Scientist: This site on an HPr domain-containing protein from a Planctomycetaceae bacterium has exposed greasy side chains bordered by polar ones. How does a minibinder cover the first kind without stranding the second?

The target is: MEPLPSTMFVKQETVCRRIVVVNMENGLHLVPCSRIAQTASKFECAIQITKDDNTVDAKNIFDLMTLNAVNGASLTIQAKGDGAEQLVAALVNLFDTNFAEE

The 78-residue starting binder is: NASSAPSRESRRLIRIFRRLARQVIEQRDLRDIELFIALLREFRAKYAGDPEYAELVALLDELLEKMERLRREVAAEQ

Backbone model:
């Protein structure tokens, strides 16, 4: 049994965090919240969105609606676990495109 | 007459659905309305027949009628 390399084996969870801004006149209303929850639910990793001191599960549409994120609100998206970078990138894309239909 | 009291979860859902209804009514977005109708139907089906959720189911039925009227009004506005 050979000893493990001292630094080649990272044991901590992957954490990915990004800040986004709501750029929609009507804010984060029901349809955008549903799009977030549906997108996030495709991934097994944990995902939260924070506005001010209010942190919610991004897979729960009811929690997302409680953010009351109006036009101009800053939100922090944070994911932990396998696939966290891909999940955060998918959510950031929703905000970057203002939840436009493709 | 006290065979079943609303659960804490039922009371929480009642508050959530009342708040969502106000937001959907104010927004008058047809896609929000249609999505909210789908949510109302899902939760009504889930809790139908459970006495602890009877007040919630009654609210969901009331909201369904109101939202179907709103959907028609908003659709007619162009």
């Amino acid at each position: 049994m050979e000893p493990l390399p001292s630094t080649m084996f990272v044991k901590q969870e992957t954490v990915c965090r990004r800040i986004v801004v709501v750029n929609m006149e009507n804010g984060l209303h029901l349809v955008p919240c549903s799009r977030i929850a549906q997108t996030a639910s495709k991934f097994e990793c944990a995902i939260q969105i924070t506005k001010d001191d209010n942190t919610v599960d991004a897979k729960n549409i009811f929690d997302l609606m409680t953010l009351n994120a109006v036009n101009g609100a800053s939100l922090t998206i944070q994911a932990k676990g396998d696939g966290a970078e891909q999940l955060v990138a998918a959510l950031v894309n929703l905000f970057d495109t203002n939840f436009a239909e493709e | 007459n006290a065979s079943s009291a609303p659960s804490r979860e039922s009371r929480r859902l009642i508050r959530i659905f009342r708040r969502l209804a106000r937001q959907v009514i104010e927004q008058r977005d047809l896609r929000d309305i249609e999505l909210f109708i789908a949510l109302l139907r899902e939760f009504r089906a889930k809790y139908a027949g459970d006495p602890e959720y009877a007040e919630l189911v009654a609210l969901l039925d009331e909201l369904l009628e109101k939202m179907e009227r709103l959907r028609r009004e908003v659709a007619a506005e162009q």

Colleague: It lays two helices over the target's Leu30, Val31, Phe62 and Met65, with polar contacts to Asn26, His29, Asn68 and Glu101. All the structures and shifts in binding we discuss are computed, not measured.

Scientist: Take R19M+Q23K, in the binder's first helix. Arg19 grazes the target's Thr66 and Asn68, while Gln23 rests on Met65 and hydrogen-bonds to Asn68.

Colleague: That mutant scores above the start and becomes the incumbent, the design to beat. Lys23 keeps the glutamine's contacts, and Met19 brushes Met65 and Thr66. So little moves that the contacts don't explain the gain.

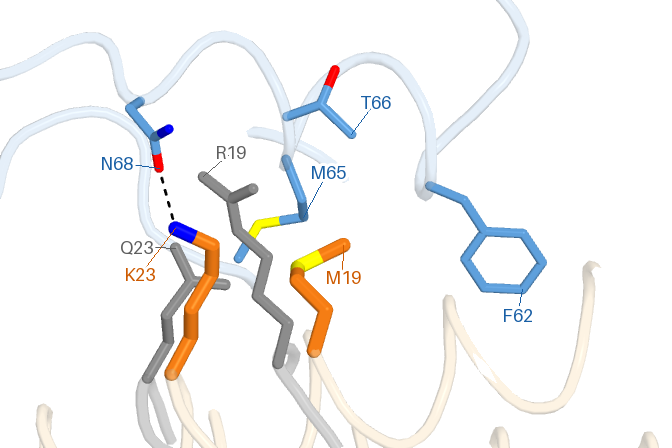
Q23K and R19M beside the target's Met65, Thr66 and Asn68, with old side chains gray, new ones orange and target residues blue. In every panel, a dashed line is a polar contact in that particular model; a bond that most other predictions lack is treated as absent in the text.

Scientist: What about F17Y+D32M? Binder Phe17 lies against target Phe62. Asp32, in the second helix, nestles by His29 and Leu30, hydrogen-bonding to His29 and the backbone of Leu30 and Val31.

Colleague: It ranks far worse, and its placement is uncertain. Methionine cannot reproduce a carboxylate's hydrogen bonds, and tyrosine may push a hydroxyl into greasy surroundings. Either could be responsible.

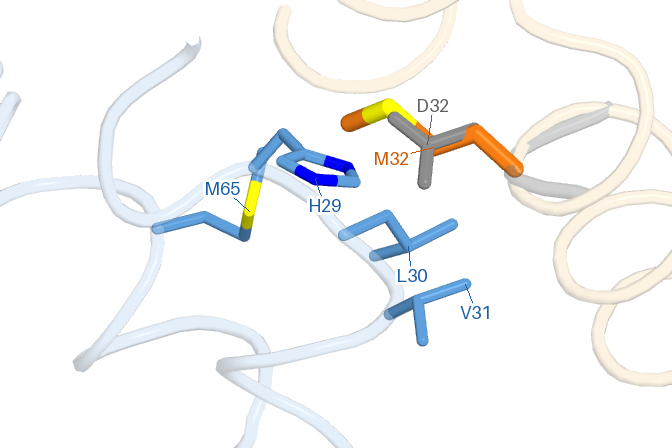
D32M overlaid on the earlier pose, near target His29, Leu30 and Val31.

Scientist: And F17L+Q27M? Phe17 meets Phe62, as before, and the binder's Gln27 hydrogen-bonds to target Asn26 while leaning on it and His29.

Colleague: This scores far below the incumbent, with no dependable pose. Leucine gives up the aromatic ring and methionine the amide, but I can't separate their costs.

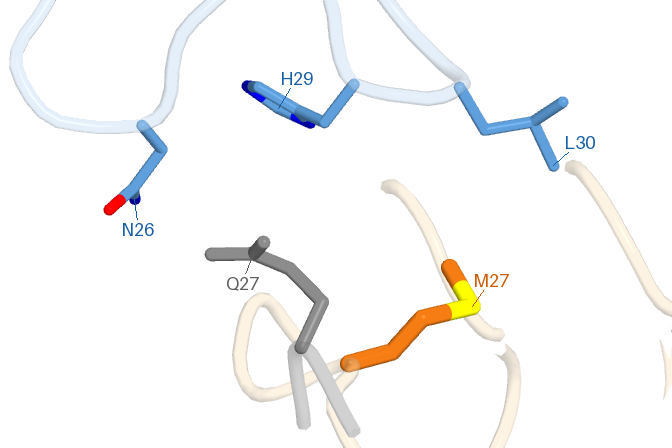
Q27M overlaid on the earlier pose, near target Asn26 and His29.

Scientist: D32L+F43I changes the second helix, at the aspartate bonded to the target's His29 region and a phenylalanine touching target Phe62.

Colleague: Again the ranking is far worse, and the binder has no clear position. Leucine resembles aspartate in shape but offers backbone NH groups no partner. Isoleucine may also cover Phe62 less well.

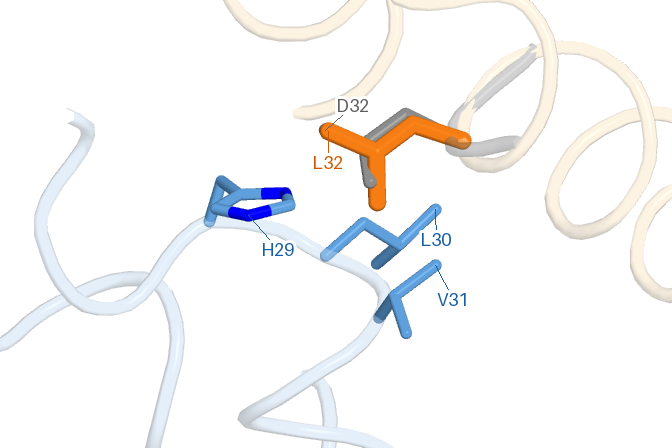
D32L overlaid on the earlier pose, by target His29, Leu30 and Val31.

Scientist: How does L35W+F43I fare? Binder Leu35 sits against the target's Leu30 and Val31, and Phe43 against Phe62.

Colleague: It scores far lower, without a trustworthy pose. Tryptophan could crowd the space leucine fills, though the lost ring at 43 might matter as much.

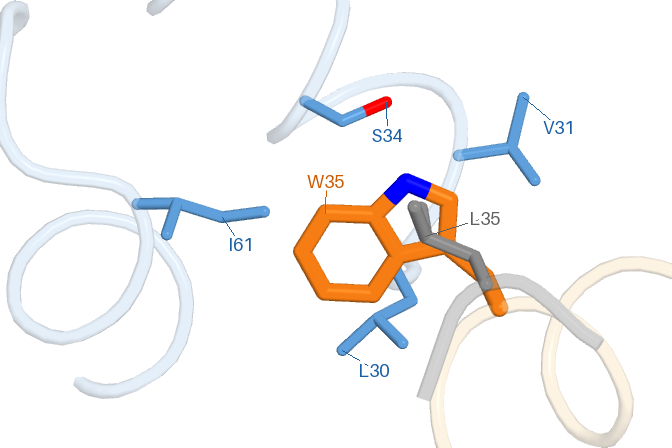
L35W near the target's Leu30, Val31, Ser34 and Ile61.

Scientist: Consider I16H+Q27N. In the first helix, Ile16 contacts target Phe62, and Gln27 reaches Asn26 and His29.

Colleague: The mutant ranks about level, so the incumbent stays. His16 still meets Phe62. Asn27 touches Asn26 but loses the hydrogen bond and His29. Elsewhere, binder Met19 settles onto Met65 and Leu39 leaves Leu30. That hydrogen bond looks dispensable, unless a gain masks its loss.

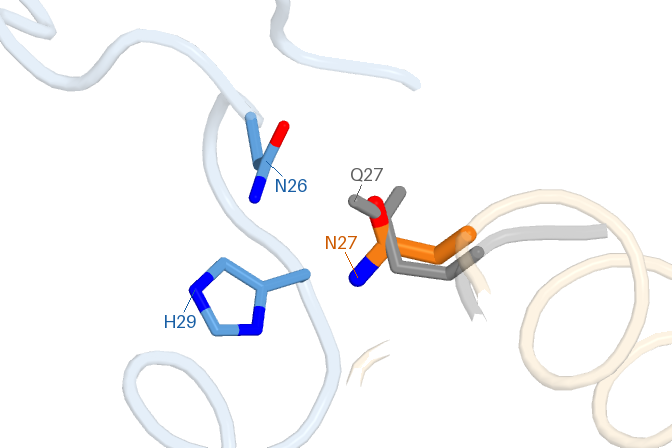
Q27N beside the target's Asn26 and His29.

Scientist: Then L20I+F36L? The first helix's Leu20 lies on target Phe62 and Met65, and the second's Phe36 on Leu30.

Colleague: It ranks better and is the new incumbent, keeping Met19 and Lys23. Ile20 spans Leu30, Phe62 and Met65, while Leu36 only skims Leu30. Binder Leu13 gains Phe62, and Met19 presses on Met65 and Thr66. Lys23 and Gln27 each give up some contact, but hydrogen-bond to the backbone of Met65 and Asn26, respectively. Perhaps the smaller residue at 36 lets the first helix seat more fully, though neither change appears alone.

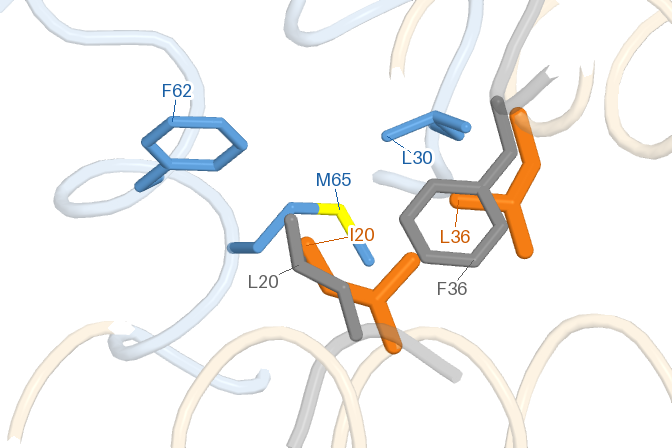
L20I and F36L with the target's Leu30, Phe62 and Met65.

Scientist: From there, what does F17Y+L36E do? Binder Phe17 still touches Phe62, and Leu36 just reaches Leu30.

Colleague: It falls far below the incumbent. Tyr17 has no consistent target contact, and Glu36 lies against Val31. Binder Ile16 and Leu39 find Thr66 and Ser34, but Leu13 and Met19 lose their packing. Added polarity near the greasy patch may shift the whole binder.

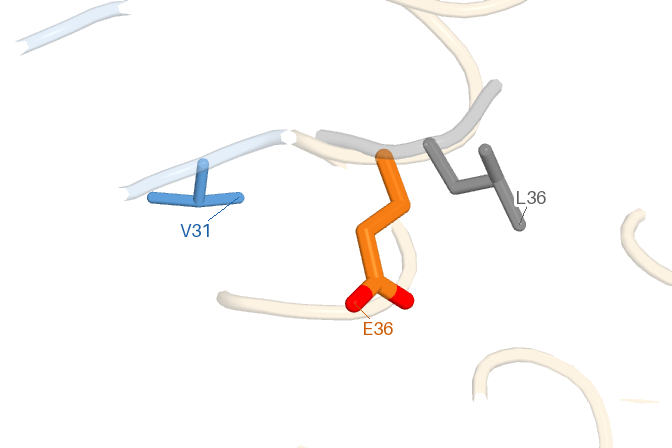
L36E near target Val31, with the old binder overlaid on the new pose.

Scientist: What of Q27M+D32S? The binder's Gln27 touches Asn26 and bonds to its backbone, and Asp32 bonds to His29 and the backbone beyond.

Colleague: That ranks far worse. Met27 rests on Asn26 and His29 without a hydrogen bond, and Ser32 only grazes His29, Leu30 and Val31. New contacts appear elsewhere, while binder Leu13 leaves Phe62. Since Asn27 loses a hydrogen bond at no evident cost, I suspect the short, uncharged serine more.

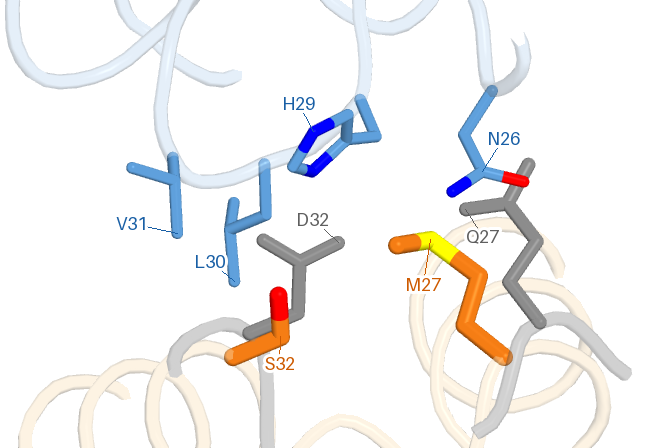
D32S and Q27M beside target Asn26, His29, Leu30 and Val31.

Scientist: Try I20W+Q27I. Binder Ile20 bridges Leu30, Phe62 and Met65, and Gln27 holds Asn26.

Colleague: The score is far below the incumbent's, and the docking is unresolved. An indole may be too large where those target side chains converge, and isoleucine puts a nonpolar group by Asn26.

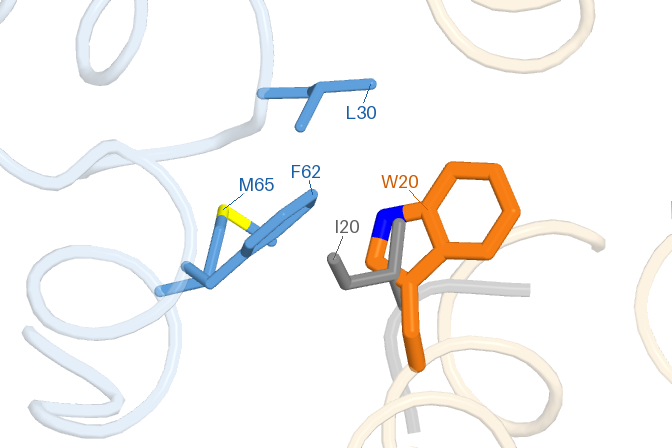
I20W overlaid on the earlier pose, among target Leu30, Phe62 and Met65.

Scientist: And I20F+L39W? That replaces the same bridging isoleucine, plus the second helix's Leu39, which touches target Leu30.

Colleague: It ranks far worse too. Phe20 keeps the isoleucine's partners and Trp39 touches Leu30 and Ile61, but binder Leu13 loses Phe62. The extra bulk may prop the binder away, so touching the same residues need not mean fitting as well.

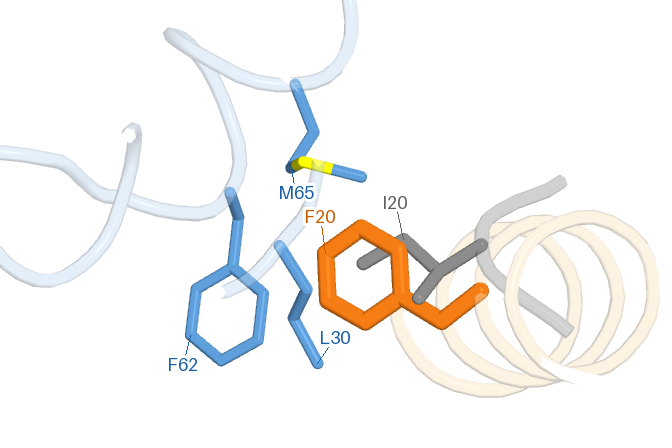
I20F among the target's Leu30, Phe62 and Met65.

Scientist: In L35W+L39V, both of the binder's old leucines contact Leu30, and Leu35 also covers Val31.

Colleague: This mutant scores far lower and cannot be placed reliably. Both Trp35 mutants fare badly, which suggests crowding, although valine is also shorter than leucine and less suited to a helix.

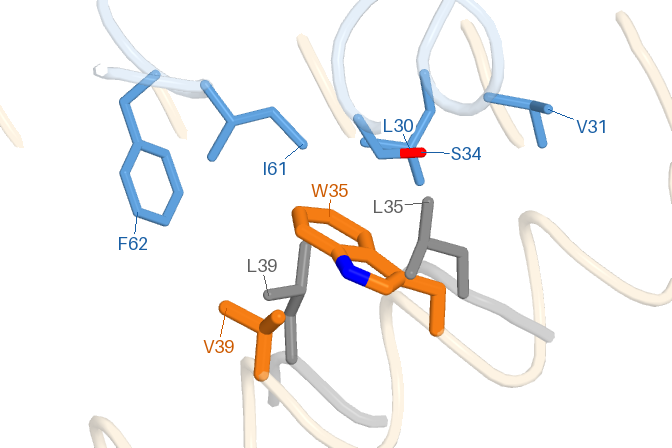
L35W and L39V near target Leu30, Val31, Ile61 and Phe62.

Scientist: What happens with K23E+Q27Y? Binder Lys23 hydrogen-bonds to Asn68 and the Met65 backbone, and Gln27 to the Asn26 backbone.

Colleague: It ranks far worse, with its pose in doubt. Glutamate cannot donate a hydrogen bond to a backbone carbonyl as lysine can, and tyrosine may be too bulky beside Asn26.

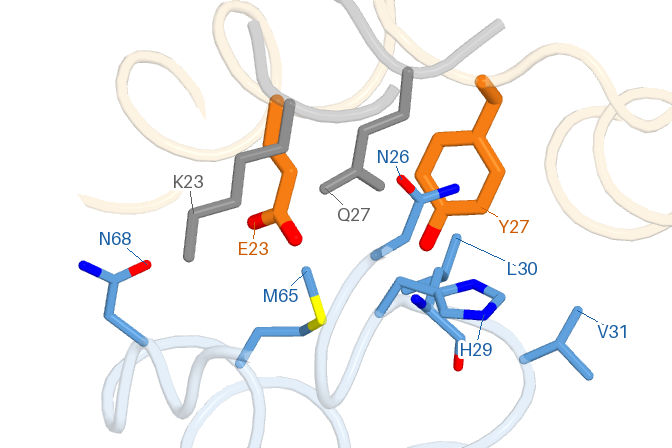
K23E and Q27Y overlaid on the earlier pose, near target Asn26, His29, Met65 and Asn68.

Scientist: How about R12N+K23V? The first helix's Arg12 forms a salt bridge with target Asp63, and Lys23 bonds to Met65 and Asn68.

Colleague: It scores below the incumbent. Asn12 has no lasting contact, and Val23 merely brushes Met65. Both seem too short to reach the old polar partners, and valine's side chain cannot hydrogen-bond anyway.

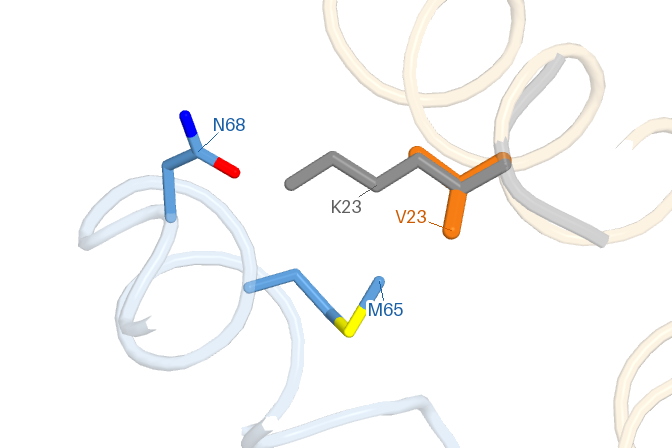
K23V beside the target's Met65 and Asn68.

Scientist: Now L36V+L39Y. Binder Leu36 lightly touches target Leu30, while Leu39 sits firmly against it.

Colleague: The pair ranks worse. Val36 still skims Leu30, but Tyr39 trades it for Ile61 and Phe62, and binder Leu13 loses Phe62. Leaving Leu30 less covered may contribute, though the Asn27 mutant loses that contact too and stays level.

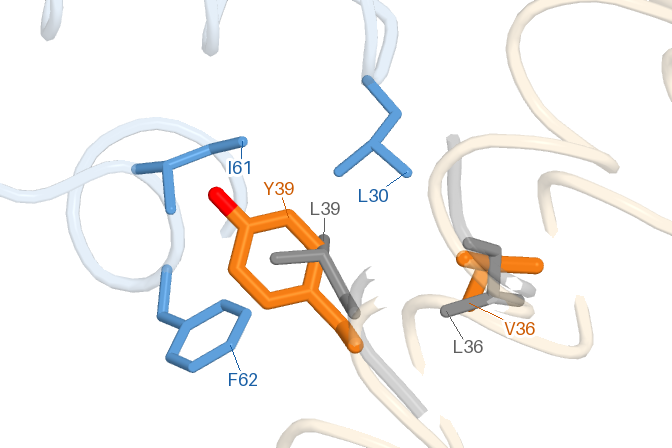
L39Y and L36V with target Leu30, Ile61 and Phe62.

Scientist: And D29L+F43W? Asp29, in a binder loop, grazes the target's His29, and Phe43 meets Phe62.

Colleague: It scores about the same, and the incumbent stands. Leu29 lies against Asn26 and His29, and Trp43 keeps Phe62. Binder Arg31 and Asp32 gain contact with Val31, but Arg12 loses its salt bridge. The gains and loss may cancel, and position 43 seems to have room for a larger ring.

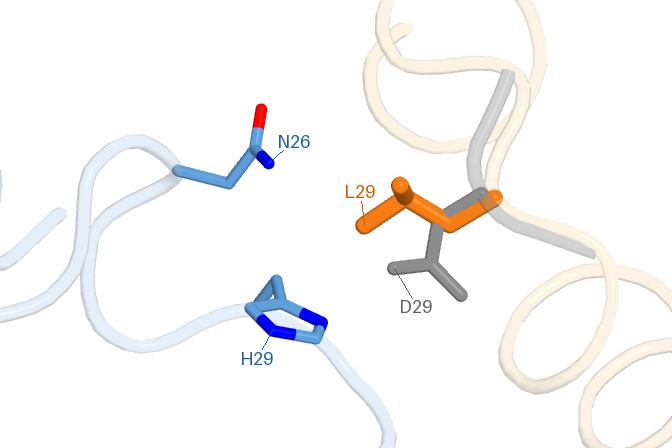
D29L beside the target's Asn26 and His29.

Scientist: What about D32R+F43Q? Binder Asp32 bonds to His29 and the Leu30 and Val31 backbone, and Phe43 rests on Phe62.

Colleague: It ranks far worse, and no convincing pose emerges. Arginine brings length and positive charge to a spot that seems to want a compact acceptor, while glutamine removes an aromatic partner from Phe62.

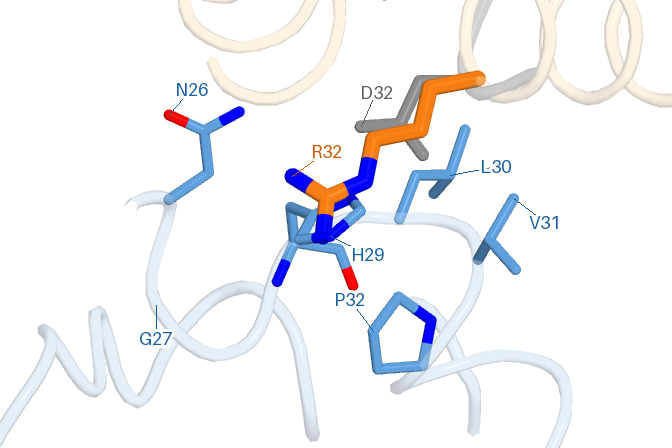
D32R overlaid on the earlier pose, near target His29, Leu30 and Val31.

Scientist: Which design is best overall?

Colleague: The one carrying R19M+L20I+Q23K+F36L. It ranks far better than the start, and its interface is predicted with confidence.

Its sequence is: NASSAPSRESRRLIRIFRMIARKVIEQRDLRDIELLIALLREFRAKYAGDPEYAELVALLDELLEKMERLRREVAAEQ

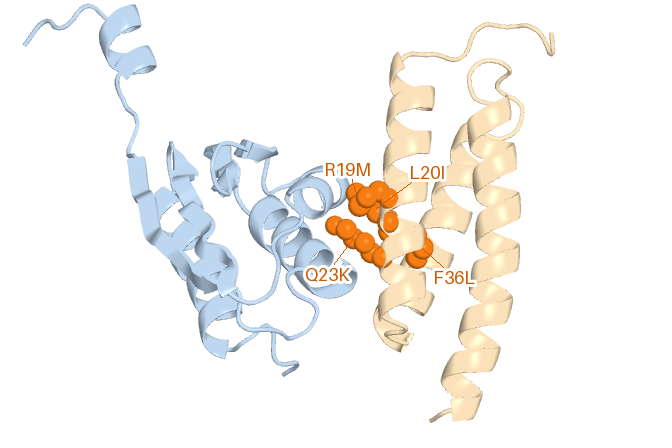
The whole final complex, with the target pale blue, the binder pale orange and side chains that differ from the start as orange spheres.

Scientist: So what does this target want from a binder?

Colleague: The predictions favor close-fitting nonpolar cover. Binder Leu13, Ile16, Phe17 and Phe43 surround target Phe62, Ile20 links it to Leu30 and Met65, Leu35 and Leu39 cover Leu30, and Met19 lies on Met65 and Thr66. Histidine at 16 and tryptophan at 43 appear tolerable.

At the polar border, they favor Asp32 against His29 and the neighboring backbone, a long hydrogen-bond donor such as Lys23 toward Asn68, and an amide at 27. Arg12 and Arg31 add salt bridges to the target's Asp63 and Glu101.

They disfavor replacing Asp32 or Phe17, putting large rings at 20, 35 or 39, placing glutamate at 23 or 36, and dropping the ring at 43. Because the changes come in pairs, each of those preferences remains an inference.